Mutations in a helical minibinder against Mytilus RAC1

The site on Mytilus RAC1, a small GTPase, posed a problem of mixed chemistry. Aromatic and aliphatic side chains lay among charged groups and exposed backbone, so a binder had to cover nonpolar surface while accommodating its polar neighbors. All structures and binding outcomes described here came from computational prediction, and none was measured.

Target sequence: MDRIQVKCVVMGDIKVGKTSLIMTYAYNIFQEEDIPLVFDFKTTVTANDKAVDLVLWDTCGSEDYNKLRPLSLPDTDVFFVCFSLNDPDSFDFIEQKCYPDIKLLCPNALTLLVGTKKDLINIGQNEQETREKDTSNLYAYKQGINLAERIQAVKYIECSAKTGEGIQSVLEEAIKCVFDKTKRFKKNNSKCNLL

Starting binder sequence: DRRRRRAIIRFIARIFVYYVERNDEDLLEALEEVILELDDEDFDFFLKFVKDLLKGSDEESFRKVPRYLRRLIRKRRRRR

Here is the predicted structure of the unmutated complex.
């Protein structure tokens, strides 16, 4: 069976749930406790009659990780660029930090924009709050679509690691966009600047 | 904290194995500089974790990774 490797790196501001997302793929259970500082996951799935070795790597903002961050990005096939749907600062972080870093270090990598914690934005407390929530959610969704276009993301996906909504779609789209890419040079096109 | 440090060292071990498997010498050399700065306890933990990763690895990695580990150990001894 033909075999390919797909390296995914999860980026985003602190507390958007990056590590929880990867752990949900690994354990099929949402975890709120004992979340490690950084986590990674490797698995094999079958797609398009090939064995896909899927590697998901976390990132973190710890000082101890700063030396590793530029060494962990090379050869990335897809970035999951994450913001929390209930945190506007995490949305702004995408253009202020994540996208510039990707363009500097891995300009040819594919990008998925991922809005996390969808479970926290779907609840209205009363009828008036429900109407205000629906309007705000529509506006936020349009902002996500517009951001995806500005950062040239392949797709915008909203998800919740807590409820499982959208979680599998992120993984499926990552694999799909790698297969859709017409040309791929292993090291020369995905090589990143060191330090 | 010890738990945080060990999580980072575990991740270093996975990155090391990944770049050995891809034969990416430039990135391996850069990563080795980070590994060579670990203290003795953390370096021993790194070695242990790499060896644990090999238990589930394919045949090519099982042959390649020990060669790169021996190279790393020799480099560490020379710096002492």

The 80-residue binder met the target mainly through its first helix, assisted by the second. Each variant was compared with its parent, the best design up to that point.

1. Predicted affinity after Tyr19Leu and Asn23Gly stood below the parent's, and neither was kept. Binder Tyr19, in the first helix, had hydrogen-bonded to the backbone of target Leu71. Leucine, which has no hydroxyl, only grazed that residue, and the binder shifted position. Loop position 23 made no stable contact in either form. The lost bond was a plausible cause, although glycine may also have loosened the loop.

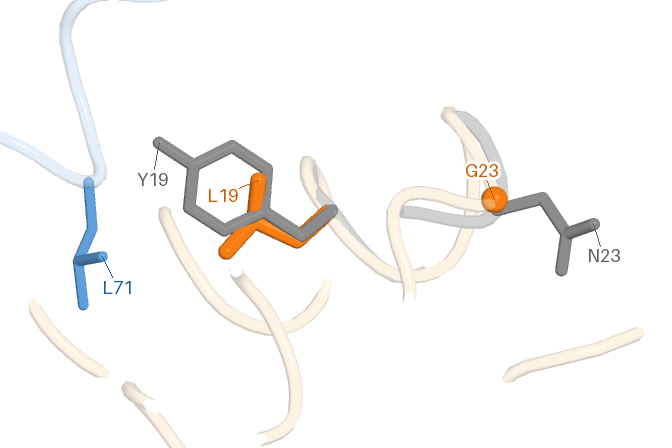
Tyr19Leu and Asn23Gly with target Leu71, the old binder overlaid on the new pose (in close-ups, old side chains are gray, new ones orange and target residues blue). Dashes in these pictures mark polar contacts in a single prediction; the discussion ignores those that don't recur across predictions.

2. Tyr18Ser was predicted to reduce binding sharply and was discarded. In the first helix, Tyr18 had rested against target Gln5, Lys7 and Trp57 and hydrogen-bonded to Gln5. The variant could not be placed reliably on the target, probably because serine was too short to replace the ring.

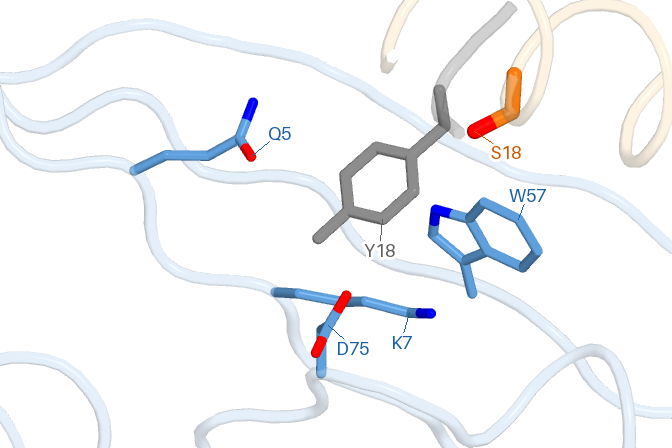
Tyr18Ser with target Gln5, Lys7, Trp57 and Asp75.

3. Given Arg14Met and Lys48Glu, the variant was expected to surpass the parent in binding, and it became the new parent. Binder Arg14 had formed a salt bridge with target Asp40. Methionine gave up that bridge but still touched Asp40 and also reached Trp57, whose ring suits a flexible nonpolar partner. Nearby, binder Arg4 gained bonds to target Asp64 and the Cys60 backbone. Position 48, in the third helix, had no lasting target contact, but the two mutations were not separated.

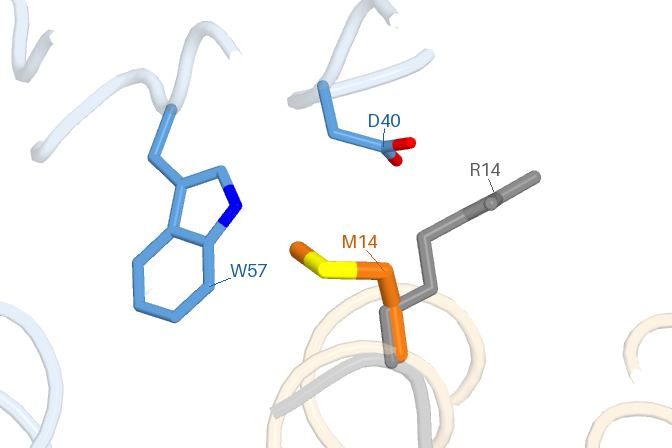
Arg14Met with target Asp40 and Trp57.

4. Here Arg10Leu greatly lowered modelled binding and was dropped. In the parent, Arg10 of the first helix formed a salt bridge with target Asp40, and without it no dependable binding arrangement emerged. With Arg14 already gone, leucine may have left that carboxylate without a compensating charge.

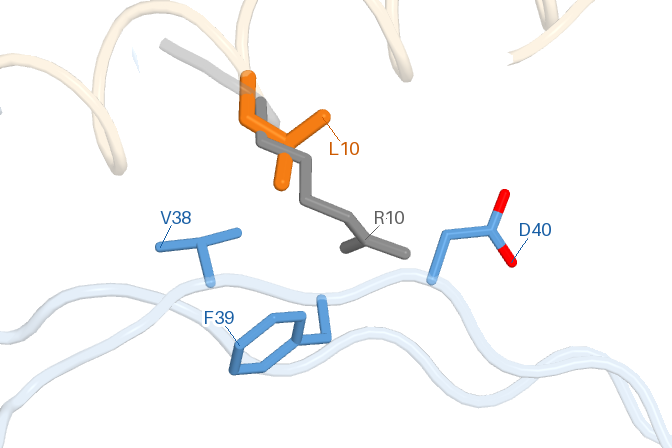
Arg10Leu with target Val38, Phe39 and Asp40.

5. Computed affinity after Ala7Phe and Leu31Phe fell far below the parent's, so both were rejected. Binder Ala7 had lain against target Leu37 and Phe39, and Leu31, in the second helix, against target Leu71. The variant's position on the target was uncertain. A rigid ring may have fitted poorly at either site, but the pair did not reveal which.

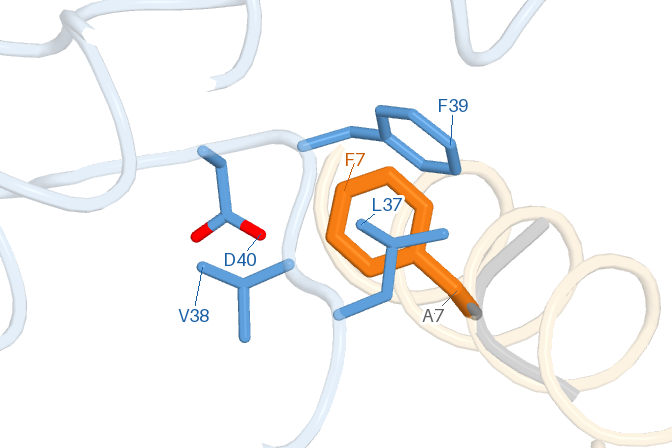
Ala7Phe with target Leu37, Val38, Phe39 and Asp40, the variant overlaid on the earlier design's pose.

6. Ile8Val with Tyr19Gln was predicted to weaken binding severely, and the parent was retained. Binder Ile8 had nestled among target Phe39, Gly61, Asp64 and Tyr65, while Tyr19 bonded to the Leu71 backbone. No reliable complex was obtained. Valine offered less nonpolar surface and glutamine lacked tyrosine's ring and reach, so either could have been responsible.

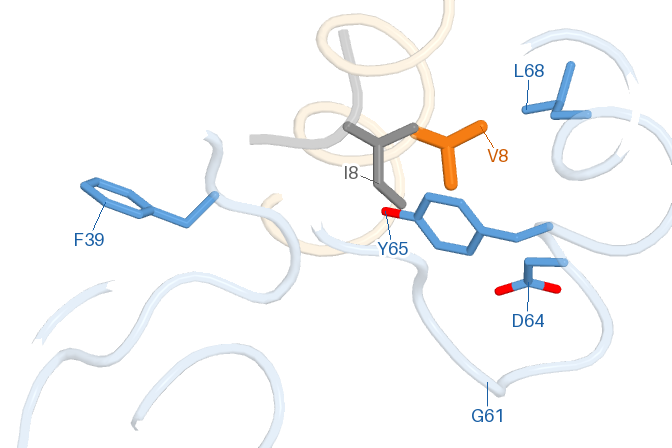
Ile8Val with target Phe39, Gly61, Asp64, Tyr65 and Leu68.

7. With Ala7Glu, the variant was expected to outperform the parent, and the mutation was carried forward. Where alanine had touched target Leu37 and Phe39, glutamate lay against Pro36 and hydrogen-bonded to the Leu37 backbone. A carboxylate can accept a bond from an exposed loop amide, which may explain the gain. Binder Ile8 picked up contact with target Leu37, while Arg4 lost its bonds to Cys60 and Asp64.

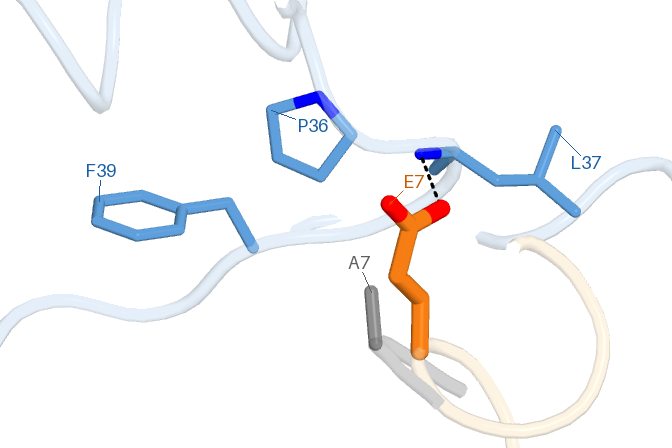
Ala7Glu with target Pro36, Leu37 and Phe39.

8. Leu31Arg and Glu37Met together lowered predicted binding markedly and were not adopted. In the second helix, Leu31 had covered target Leu71, and Glu37 had formed a salt bridge with target Lys67. The variant found no convincing placement. It put a charge beside a nonpolar residue and removed an ion pair, and either might have accounted for the loss.

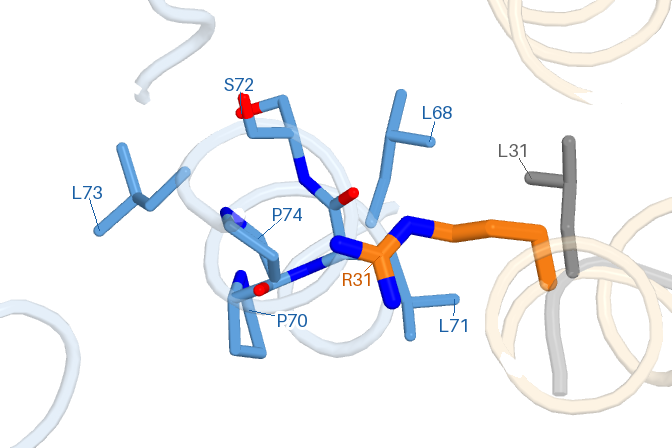
Leu31Arg with target Leu68, Pro70, Leu71, Ser72, Leu73 and Pro74, the variant overlaid on the earlier design's pose.

9. Modelled affinity after Arg2Glu and Asp24Arg stood above the parent's, and both were kept. Asp24, in the loop following the binder's first helix, had sat near the like charge of target Asp75. Arginine turned that repulsion into a salt bridge. This was the likelier source of the gain, since position 2 held no stable target contact, although neither mutation was tested alone.

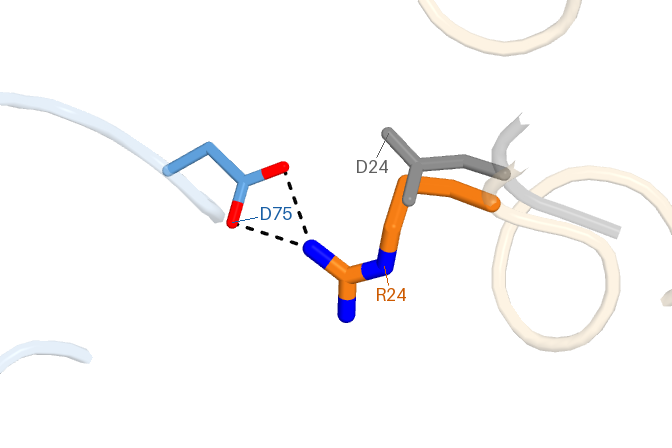
Asp24Arg with target Asp75.

10. Arg5Asn with Glu7Arg was predicted to reduce binding, and the parent stayed. Binder Arg5 had only brushed target Tyr65, and asparagine lost that touch. Arg7 lay against target Leu37 and Phe39 but lacked glutamate's Pro36 contact and backbone hydrogen bond. This was consistent with a preference for an acceptor at position 7, though Arg5Asn may have contributed.

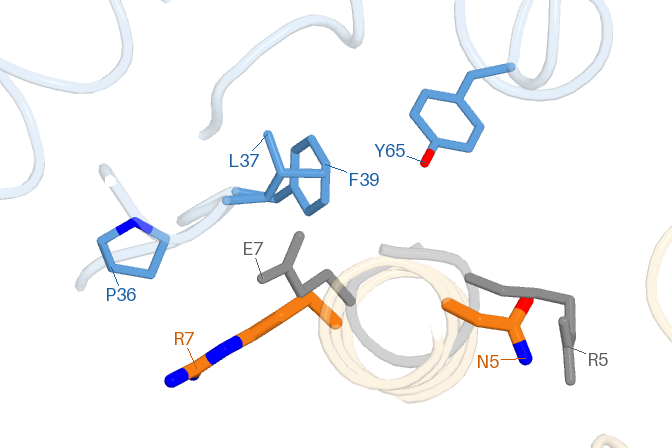
Glu7Arg and Arg5Asn with target Pro36, Leu37, Phe39 and Tyr65.

11. Given Arg5Leu and Tyr18Lys, the variant was expected to fall far short of the parent and was set aside. Binder Arg5 had been marginal beside target Tyr65, whereas Tyr18 had covered target Lys7 and Trp57. No trustworthy complex resulted. Lysine removed the ring and could have repelled Lys7, and the earlier serine result also pointed to position 18.

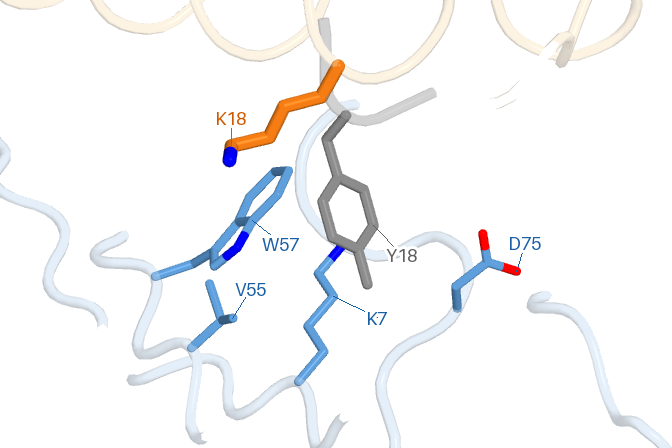
Tyr18Lys with target Lys7, Val55, Trp57 and Asp75.

12. Here Ile15Leu lowered computed binding steeply and was discarded. At this first-helix position, both isomers touched target Trp57, Leu68 and Ser72, and binder Phe11 even gained contact with Ser72. The contacts did not explain the loss, though isoleucine's branching may have fitted the site more closely.

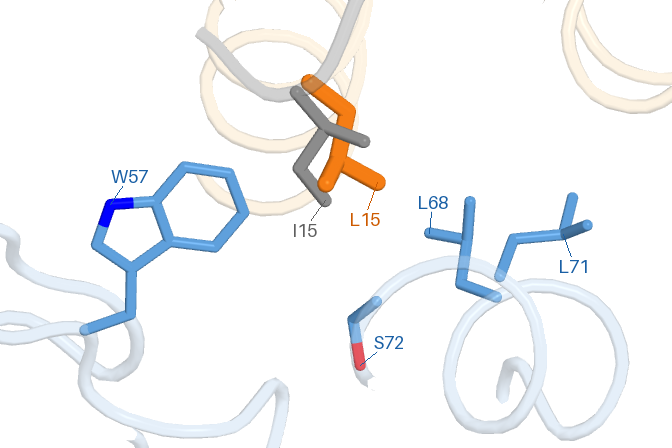
Ile15Leu with target Trp57, Leu68, Leu71 and Ser72.

13. Predicted affinity after Ile12Met and Leu31Met exceeded the parent's, and this variant replaced it. Binder position 12 still met target Leu68, and position 31 still met Leu71. Elsewhere, binder Ile8 gained contact with target Asp64, and Phe11 with Phe39 and Asp40. Flexible, nonpolar methionines may have let the helices settle more closely, but neither could be credited alone.

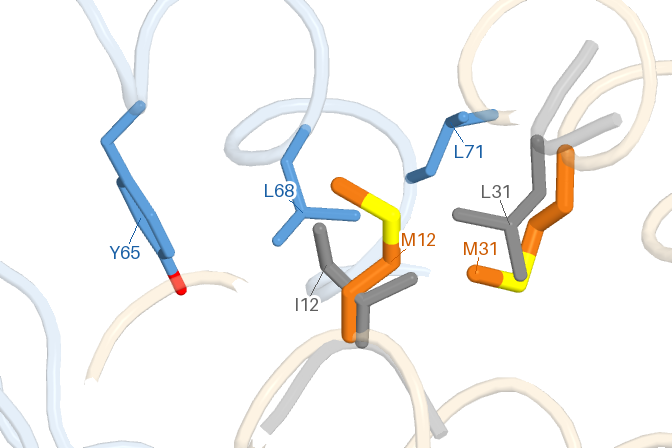
Leu31Met and Ile12Met with target Tyr65, Leu68 and Leu71.

14. Tyr68Arg was predicted to leave binding about the same and was not kept. This position in the binder's fourth helix made no persistent target contact with either side chain, which probably explained the indifference.

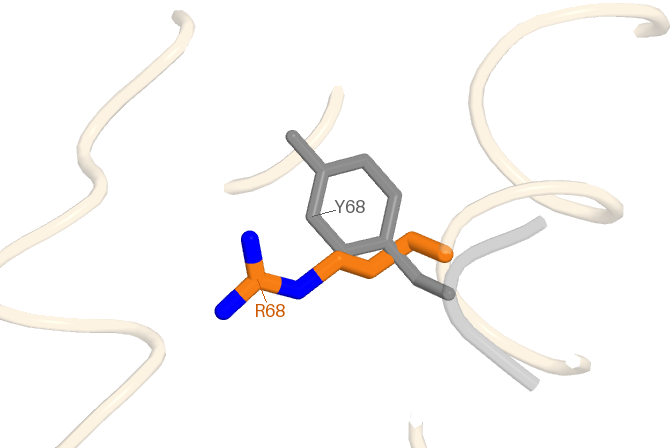
Tyr68Arg, with no target residue near enough to be drawn.

15. With Phe49Ala and Asp52Glu, the variant was expected to roughly equal the parent in binding, and the parent was retained. Both positions lay in the binder's third helix and had no stable target contact before or after.

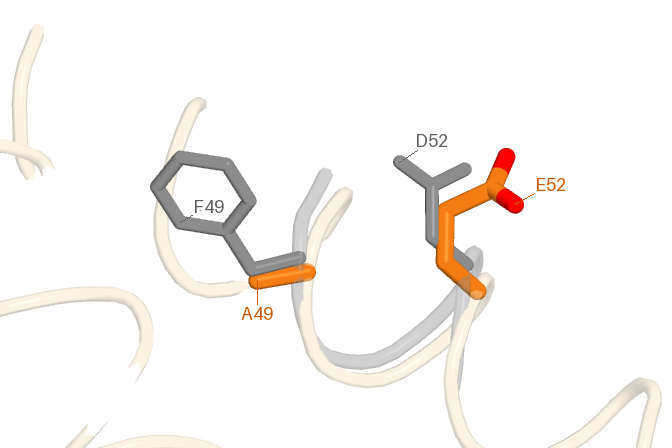
Phe49Ala and Asp52Glu, with no target residue near enough to be drawn.

The best design was variant 13, which carried Arg2Glu, Ala7Glu, Ile12Met, Arg14Met, Asp24Arg, Leu31Met and Lys48Glu. It was predicted to bind far better than the starting design, with a confidently modelled interface.

Final binder sequence: DERRRREIIRFMAMIFVYYVERNREDLLEAMEEVILELDDEDFDFFLEFVKDLLKGSDEESFRKVPRYLRRLIRKRRRRR

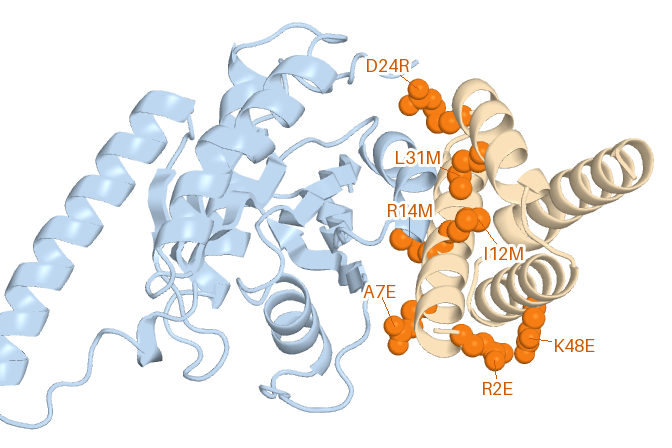
The final complex, with the target pale blue, the binder pale orange and side chains differing from the start as orange spheres.

Overall, the predictions favored a nonpolar face on the binder's first helix. Ile8 and Phe11 covered the region around target Phe39 and Tyr65, while Met14, Ile15 and the Tyr18 ring gathered around target Trp57. Methionines at binder positions 12 and 31 were favored as a pair against target Leu68 and Leu71. Around this core, the preferred designs matched polar groups: binder Glu7 and Tyr19 bonded to the backbones of target Leu37 and Leu71, and binder Arg10, Arg24 and Glu37 paired with target Asp40, Asp75 and Lys67, respectively.

The clearest changes to avoid, on these predictions, were removing the ring at binder position 18, removing the positive charge at 10, and replacing isoleucine with leucine at 15. Paired mutations gave less direct warnings against an acid at 24, phenylalanine or arginine at 7 or 31, and the loss of Ile8, Tyr19 or Glu37.